Biochemist: How does a small protein grip an exposed sheet where hydrophobic side chains sit among charged ones, most of them acidic? That is the problem posed by this DUF6318 domain-containing protein from Actinomyces.

The target sequence, possibly a single domain, is: MDEQTPEGAIATAEYLLSLIPYISATGDLSLWQEHTEDSGCVFCQSVTDNTNSLHAQGGWEEIWNTNVTQSGYADPEQGYHYSRVDLVFDHDAVYRYDGSGSDPQVYEAQTQKMMTFALIYRDGQWLLGEAEVYEEDQ

The starting minibinder, 69 residues long, is: MKLKRHPLEPLPPYLDDDGEIKYAEVEFEYYWRNNNGDDDDEIDDELLEKLLEQNYRLYLKELRRLLRR

Predicted starting complex, target first:
Amino acid sequence: MDEQTPEGAIATAEYLLSLIPYISATGDLSLWQEHTEDSGCVFCQSVTDNTNSLHAQGGWEEIWNTNVTQSGYADPEQGYHYSRVDLVFDHDAVYRYDGSGSDPQVYEAQTQKMMTFALIYRDGQWLLGEAEVYEEDQ
Amino acid sequence: MKLKRHPLEPLPPYLDDDGEIKYAEVEFEYYWRNNNGDDDDEIDDELLEKLLEQNYRLYLKELRRLLRR
């Protein structure tokens, strides 16, 4: 995943996707932050804020799994800096505990989720500069 | 494979004969693969359209960053 190739970028995006359940389960942002730009990523800030807020109130998620079924890569457009990786994936149900002692909130398993990562190769690795999850009503 | 999408610079939008806002299309190389063991690398048209729309929104975000000083 550290190669400056379409395969390396896809591998980085897959790794970042796999970190999302880990972050929510543990509250540990260190691995995520090693692979994200220091500033400017709205998605990254949302991940940080949501993780810190959940864990500050004693909440967490049980580990959940993703399965990437399709992937795409494109170089940056002329005048722009970030490559694009598209991942199409399934994930199993998410069980989220808010720290109150109540039963978990359950988010149903999903198929054909779509996520796009804006990645830039810097200092021997791909870094996340922005991401977006596809939502039909946006 | 080669795909088309809205150019991000410098062409202005225009109105077509139906009065809809349009942008010029630009070709680009797209590397695509199926991870399910399917030998067919073709992409579903509806899926592709959604991915291109999402990528366009990300390009707008990147443009806003470039213009912020």

Structural biologist: Every structure and outcome here is computed, and none has experimental confirmation. Each candidate carries mutations in the binder and is compared with the reference, the best design so far.

Biochemist: Does Leu51Trp, in the binder's helix, favour predicted binding or disfavour it?

Structural biologist: It disfavours it in the prediction, so leucine stays. An indole adds considerable bulk, but neither version has a dependable placement on the target, so contacts cannot explain the loss.

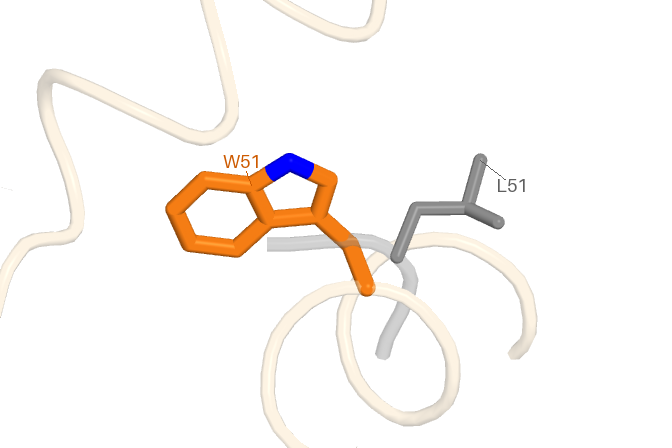
Leu51Trp, with the old side chain in gray and the new in orange; target residues, blue in other close-ups, are too distant to appear. Here and below, any dashes link polar atoms that lie close in one sampled model; the text counts only contacts that most of the models share.

Biochemist: Is modelled binding impaired by Tyr31Trp in the second strand with Tyr59Phe in the helix?

Structural biologist: Yes, it is predicted to suffer, and we keep the starting design. Both positions stay aromatic and lose a hydroxyl. The docking remains too uncertain to say why the pair does worse.

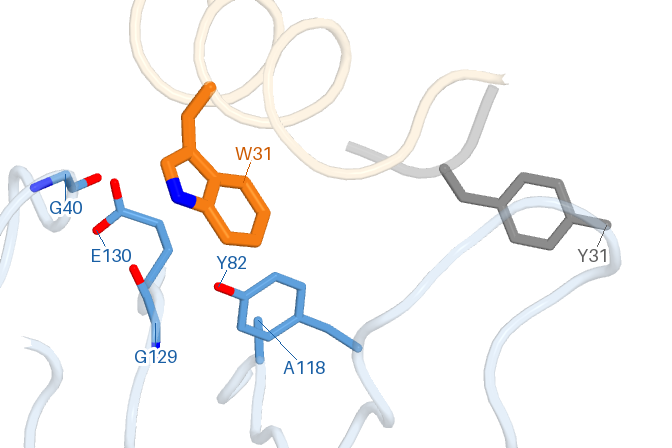
Tyr31Trp, with the old binder overlaid on the new pose, near target Gly40, Tyr82 and Glu130.

Biochemist: How would Asn55His, in the helix, change the interaction?

Structural biologist: It would strengthen it, by the prediction, and this becomes the reference. The previously uncertain binder now takes a defined position, with its His55 against target Arg84 and Asp86, hydrogen bonding to the aspartate. An imidazole offers both a flat face and a hydrogen bond donor, which plausibly suits that charged pair.

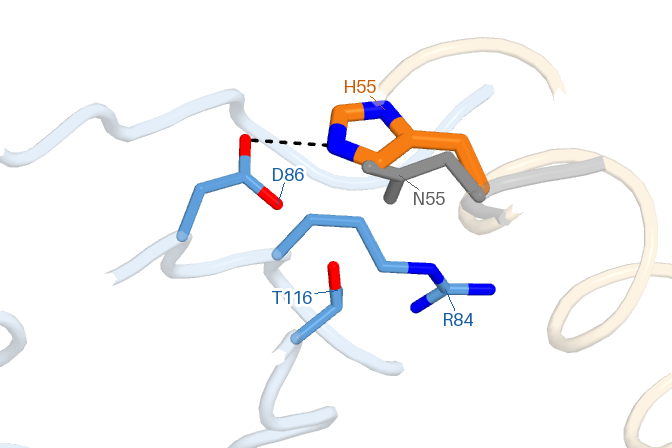
Asn55His beside target Arg84, Asp86 and Thr116.

Biochemist: Briefly: His55Lys and binding?

Structural biologist: A large predicted loss. The histidine's contacts with target Arg84 and Asp86 give way to an unsettled complex. Lysine might seem a natural partner for aspartate, but it lacks the ring and may be repelled by the arginine.

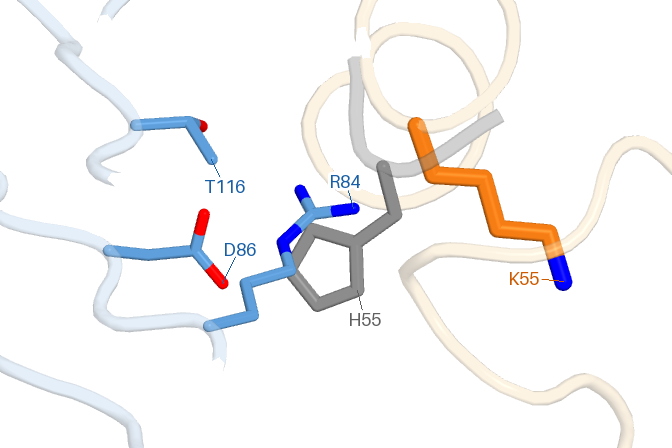
His55Lys beside target Arg84, Asp86 and Thr116.

Biochemist: With Leu47Val and His55Thr in the helix, is the candidate expected to bind more tightly or more loosely than the reference?

Structural biologist: Far more loosely, as modelled, and its placement becomes unreliable. In the reference, binder Leu47 rests on target Val88 and Met114, while the histidine engages target Asp86. Both replacements are shorter and beta-branched, which could cost reach and helix stability, though their effects cannot be separated.

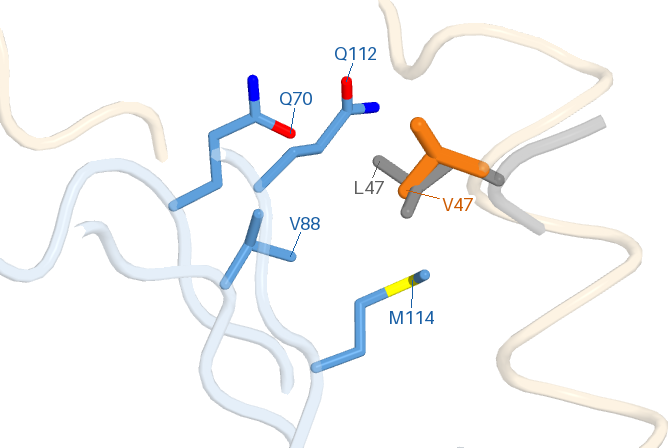
Leu47Val near target Gln70, Val88, Gln112 and Met114.

Biochemist: Does the helix pair Leu47Thr and Leu58Asp favour computed binding or disfavour it?

Structural biologist: It strongly disfavours it in the prediction, leaving no trustworthy arrangement. Binder Leu58 ordinarily lies against target Arg84, Thr116, Glu130, Ala131 and Glu132. Aspartate there would probably repel the glutamates, while threonine would offer target Val88 and Met114 less hydrophobic surface. Either could contribute.

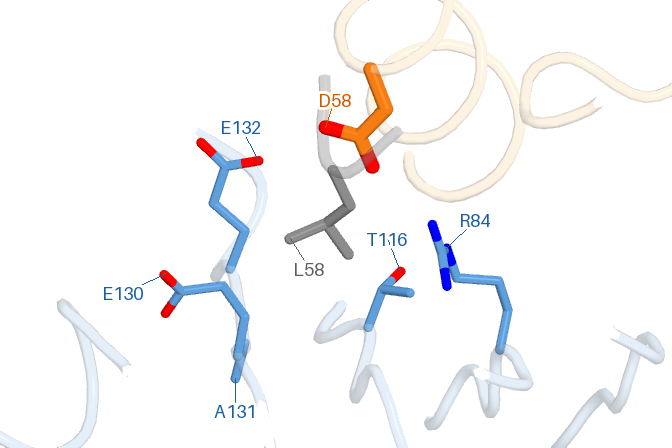
Leu58Asp, overlaid on the earlier pose, among target Arg84, Thr116, Glu130, Ala131 and Glu132.

Biochemist: Is predicted binding impaired by Gln54Asn with Leu66Gln, both in the helix?

Structural biologist: No, it is modelled as about the same, and the reference stands. Binder Asn54 keeps the hydrogen bond to target Thr116, while its backbone partner shifts from target Tyr134 to Glu132. Binder residue 66 trades contact with target Tyr80 for a bond to the backbone of target Gly79. Some contacts with target Glu77 also disappear.

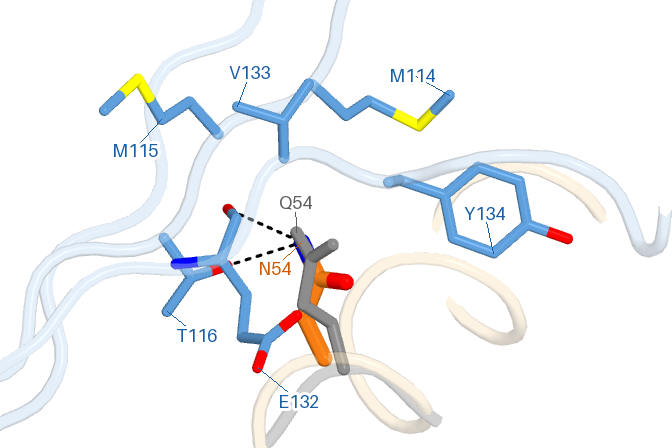
Gln54Asn near target Thr116, Glu132 and Tyr134.

Biochemist: How would Lys50Trp, in the helix, change the interaction?

Structural biologist: It would greatly weaken it, by the computation, with no clear docking left. Binder Lys50 lies along target Met114 and Tyr134 and forms a salt bridge with target Glu136. Tryptophan cannot supply that charge, and its rigid ring may fit poorly.

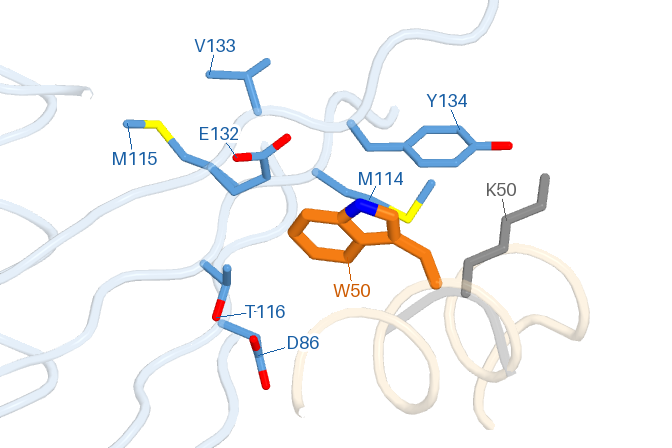
Lys50Trp near target Met114, Thr116 and Tyr134.

Biochemist: Briefly: Tyr31Trp in the second strand, Lys50Phe in the helix, and binding?

Structural biologist: They sharply impair predicted binding, and the placement becomes doubtful. Binder Tyr31 pairs backbones with target Tyr73, touches target Pro6 and Ile10, and hydrogen bonds to target Glu7. Tryptophan could disturb that fit, while phenylalanine cannot replace the lysine's salt bridge. Neither mutation is isolated here.

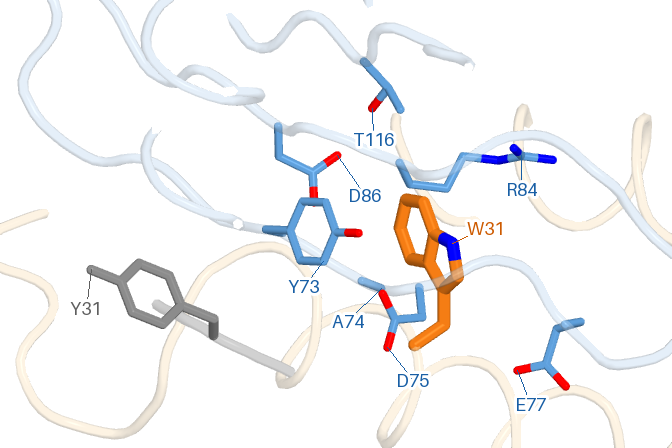
Tyr31Trp, overlaid on the earlier pose, near target Tyr73, Ala74 and Asp75.

Biochemist: Does Glu53Thr, in the helix, favour modelled binding or disfavour it?

Structural biologist: It is predicted to disfavour it, and the complex becomes uncertain. Binder Glu53 only grazes target Tyr134, so contacts explain little. Threonine's low helix propensity is one possible cause.

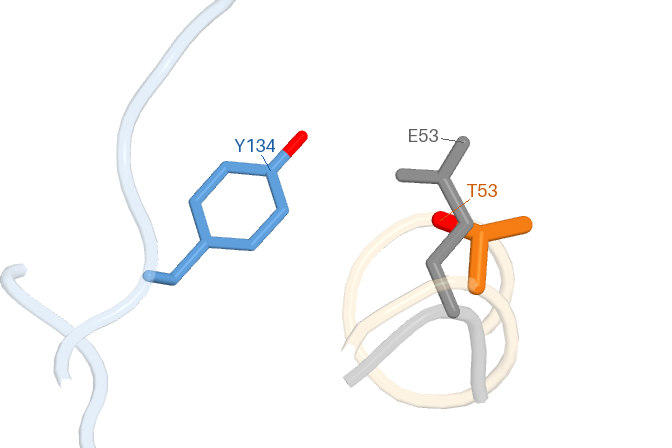
Glu53Thr beside target Tyr134.

Biochemist: Is expected binding impaired by the helix pair Gln54Asn and Tyr59Leu?

Structural biologist: Not at all; the prediction improves, and both enter the reference. Binder Asn54 still bonds to target Thr116, though the bond to target Tyr134's backbone goes. Binder Leu59 loses tyrosine's bond to target Glu77's backbone but stays against target Glu77, Tyr80 and Arg84. Meanwhile, binder His55 gains a hydrogen bond to target Arg84, and binder Leu58 reaches target Ala118. The smaller side chains may seat the helix better, but the credit belongs to the pair.

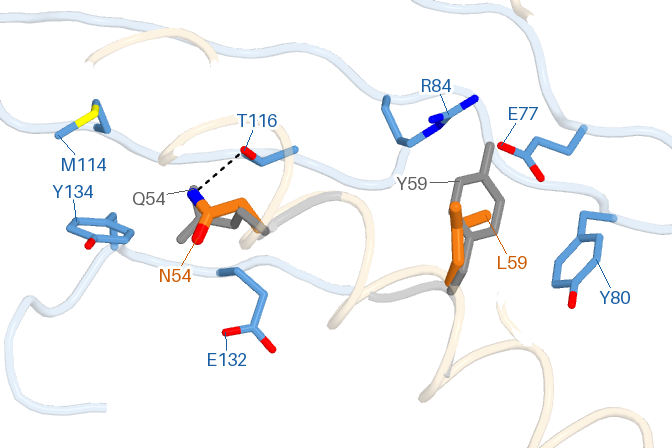
Gln54Asn and Tyr59Leu near target Glu77, Tyr80, Arg84, Thr116 and Tyr134.

Biochemist: How would Phe28Ile in the second strand, with Arg57His in the helix, change the interaction?

Structural biologist: They would weaken it, as modelled. Binder Phe28 rests on target Ala74, which isoleucine only brushes. Binder residue 57 still touches target Glu132, though histidine is mostly uncharged. Poorer packing or reduced attraction could be responsible.

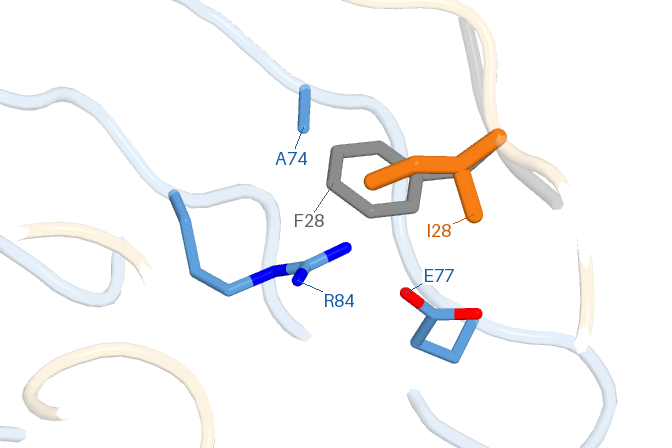
Phe28Ile near target Ala74, Glu77 and Arg84.

Biochemist: Briefly: Phe28Leu in that strand, Leu51Ser in the helix, and binding?

Structural biologist: A large predicted impairment. Binder residue 28 shifts from target Ala74 to Glu77. Binder Leu51 covers target Asp86, Val88 and Met114; serine bonds to the aspartate but leaves the valine. Binder Lys50 also loses its salt bridge. The new hydrogen bond apparently cannot offset the combined losses.

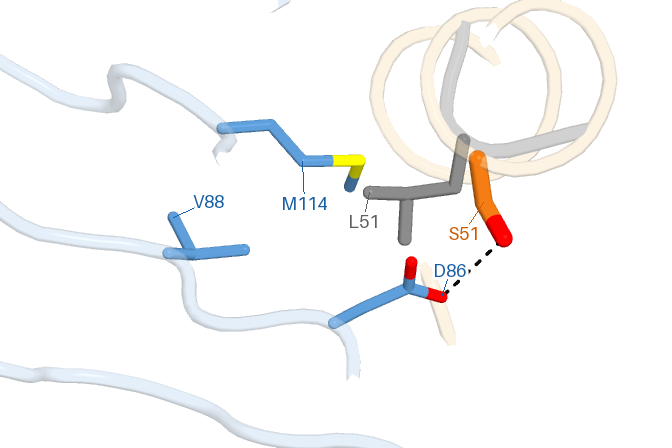
Leu51Ser beside target Asp86, Val88 and Met114.

Biochemist: With Trp32His and Asn34Thr in the second strand, is binding predicted to be tighter or looser?

Structural biologist: Looser than the reference, by the prediction. Binder Trp32 lies over target Gln70 and Ser71, whereas histidine offers a hydrogen bond to the glutamine. Binder residue 34 makes only glancing contact either way. Losing the broad indole surface is a plausible cause, though not an isolated one.

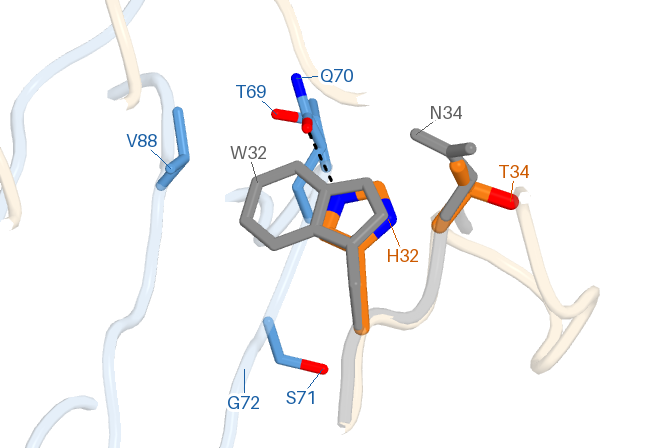
Trp32His and Asn34Thr near target Thr69, Gln70 and Ser71.

Biochemist: Do Pro10Ile and Pro12Val, in the first strand, favour computed binding or disfavour it?

Structural biologist: They favour it in the prediction, and both join the reference. Neither proline has a lasting target contact. Binder Val12 now meets target Glu77 and Tyr80, while binder Ile10 only skims the surface. Binder Leu3 also settles onto target Pro6, Glu7 and Ile10, although some contacts go, including binder Arg5's salt bridge to target Glu77. Replacing prolines restores backbone NH groups and may allow a more regular strand.

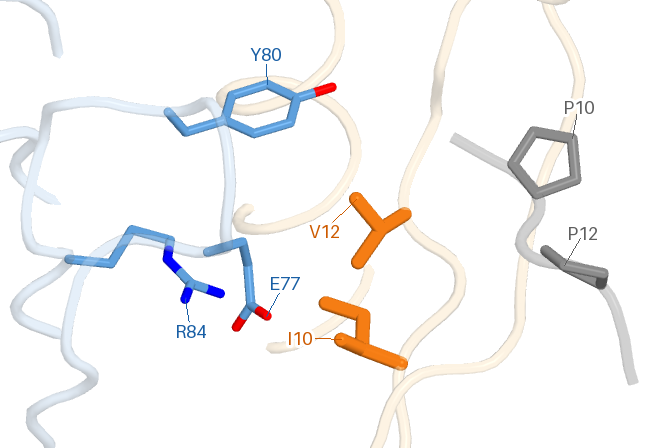
Pro10Ile and Pro12Val, with the old binder overlaid on the new pose, near target Glu77, Tyr80 and Arg84.

Biochemist: Is modelled binding impaired by Val26Lys and Asn34Ser, in the second strand?

Structural biologist: Yes, the predicted loss is large. Binder residue 26 goes from grazing target Glu77 to bonding with target Gln78, while serine largely gives up asparagine's contact with target Gln70. Farther away, binder His55 loses its hold on target Asp86, which suggests a disturbance spreading across the interface.

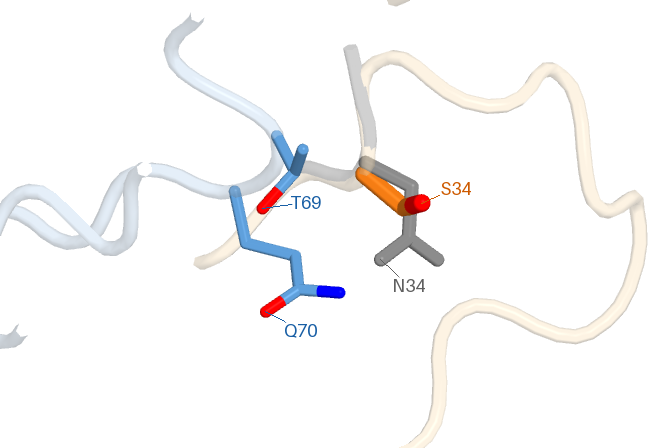
Asn34Ser beside target Thr69 and Gln70.

Biochemist: How would Asn34Asp in that strand, with Glu53Tyr in the helix, change the interaction?

Structural biologist: They likely wouldn't change it, by the prediction, so neither is kept. Binder residues 34 and 53 still touch target Gln70 and Tyr134, respectively. Binder Arg57 gains a salt bridge to target Glu132, without evident net benefit.

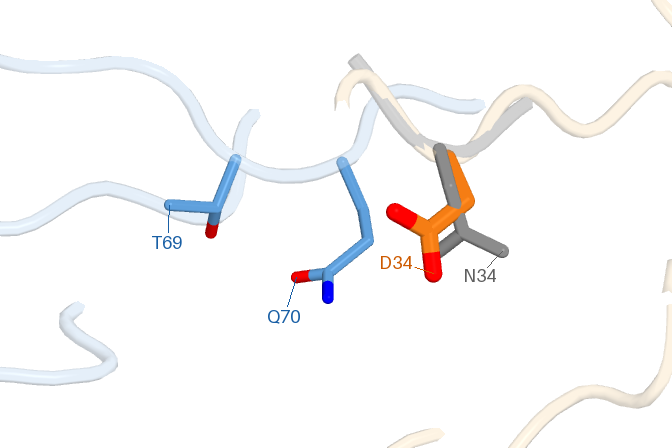
Asn34Asp beside target Thr69 and Gln70.

Biochemist: Briefly: Glu29Pro in the second strand, Lys50Arg in the helix, and binding?

Structural biologist: No clear predicted effect, so the reference stays. Binder residue 29 hardly meets the target either way. Arginine preserves lysine's packing and its salt bridge to target Glu136, consistent with a preference for a long, positive side chain. It adds a bond to target Gln112's backbone, but binder Arg33 loses its salt bridge to target Glu14.

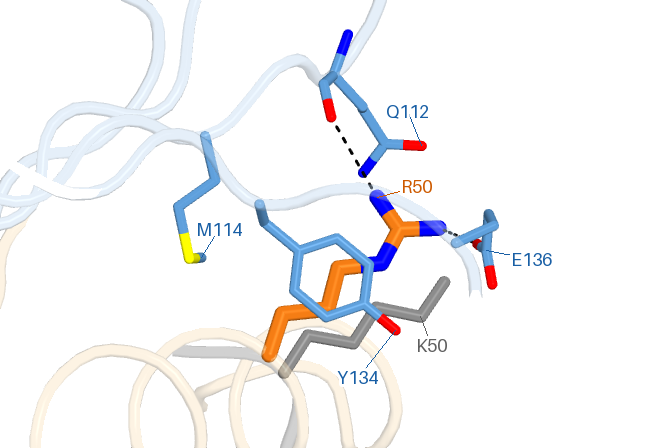
Lys50Arg among target Gln112, Met114, Tyr134 and Glu136.

Biochemist: With Tyr14Arg in the first strand and Leu47Ile in the helix, is the candidate expected to bind more tightly or more loosely?

Structural biologist: Neither; it is modelled to bind about as well, and is not carried forward. Arginine bonds to target Gln78's backbone, where tyrosine merely brushes target Tyr80. Isoleucine keeps contact with target Gln112 but leaves target Val88 and Met114. Gains and losses may cancel.

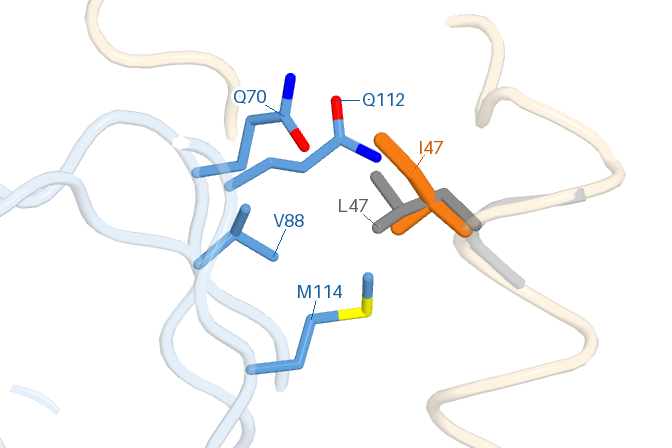
Leu47Ile near target Gln70, Val88, Gln112 and Met114.

Biochemist: Which design is best overall?

Structural biologist: The one carrying Pro10Ile, Pro12Val, Gln54Asn, Asn55His and Tyr59Leu. Its predicted binding is far better than the starting design's, and its interface is modelled with confidence.

Its sequence is: MKLKRHPLEILVPYLDDDGEIKYAEVEFEYYWRNNNGDDDDEIDDELLEKLLENHYRLLLKELRRLLRR

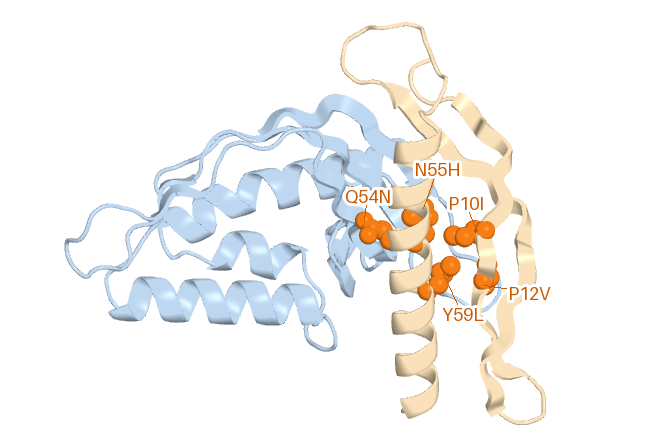
The final complex, with the target in pale blue, the binder in pale orange and side chains that differ from the start as orange spheres.

Biochemist: What does this target want from a binder?

Structural biologist: The predictions favour a helix lying across the target's sheet and a strand pairing with its edge, where binder Tyr31, Arg33 and Asn35 make backbone bonds to target Tyr73, Ser71 and Thr69. The clearest side chain preference is histidine at binder position 55, facing target Arg84 and Asp86. Binder position 50 suits lysine or arginine, spanning target Met114 and Tyr134 to reach target Glu136.

Evidence mostly from paired mutations supports aliphatic side chains at binder positions 47, 51 and 58, and large aromatics at 28 and 32. It also favours binder Asn54, bonding to target Thr116, together with binder Leu59, and beta-branched residues in place of the prolines at binder positions 10 and 12.

The predictions argue against lysine at binder position 55, aromatics at 50 and threonine at 53. Less directly, they discourage small polar replacements for the helix's interface leucines, including an acid facing target Glu130 and Glu132. Across these candidates, an extra hydrogen bond alone is a poor guide to predicted binding when the surrounding packing is lost.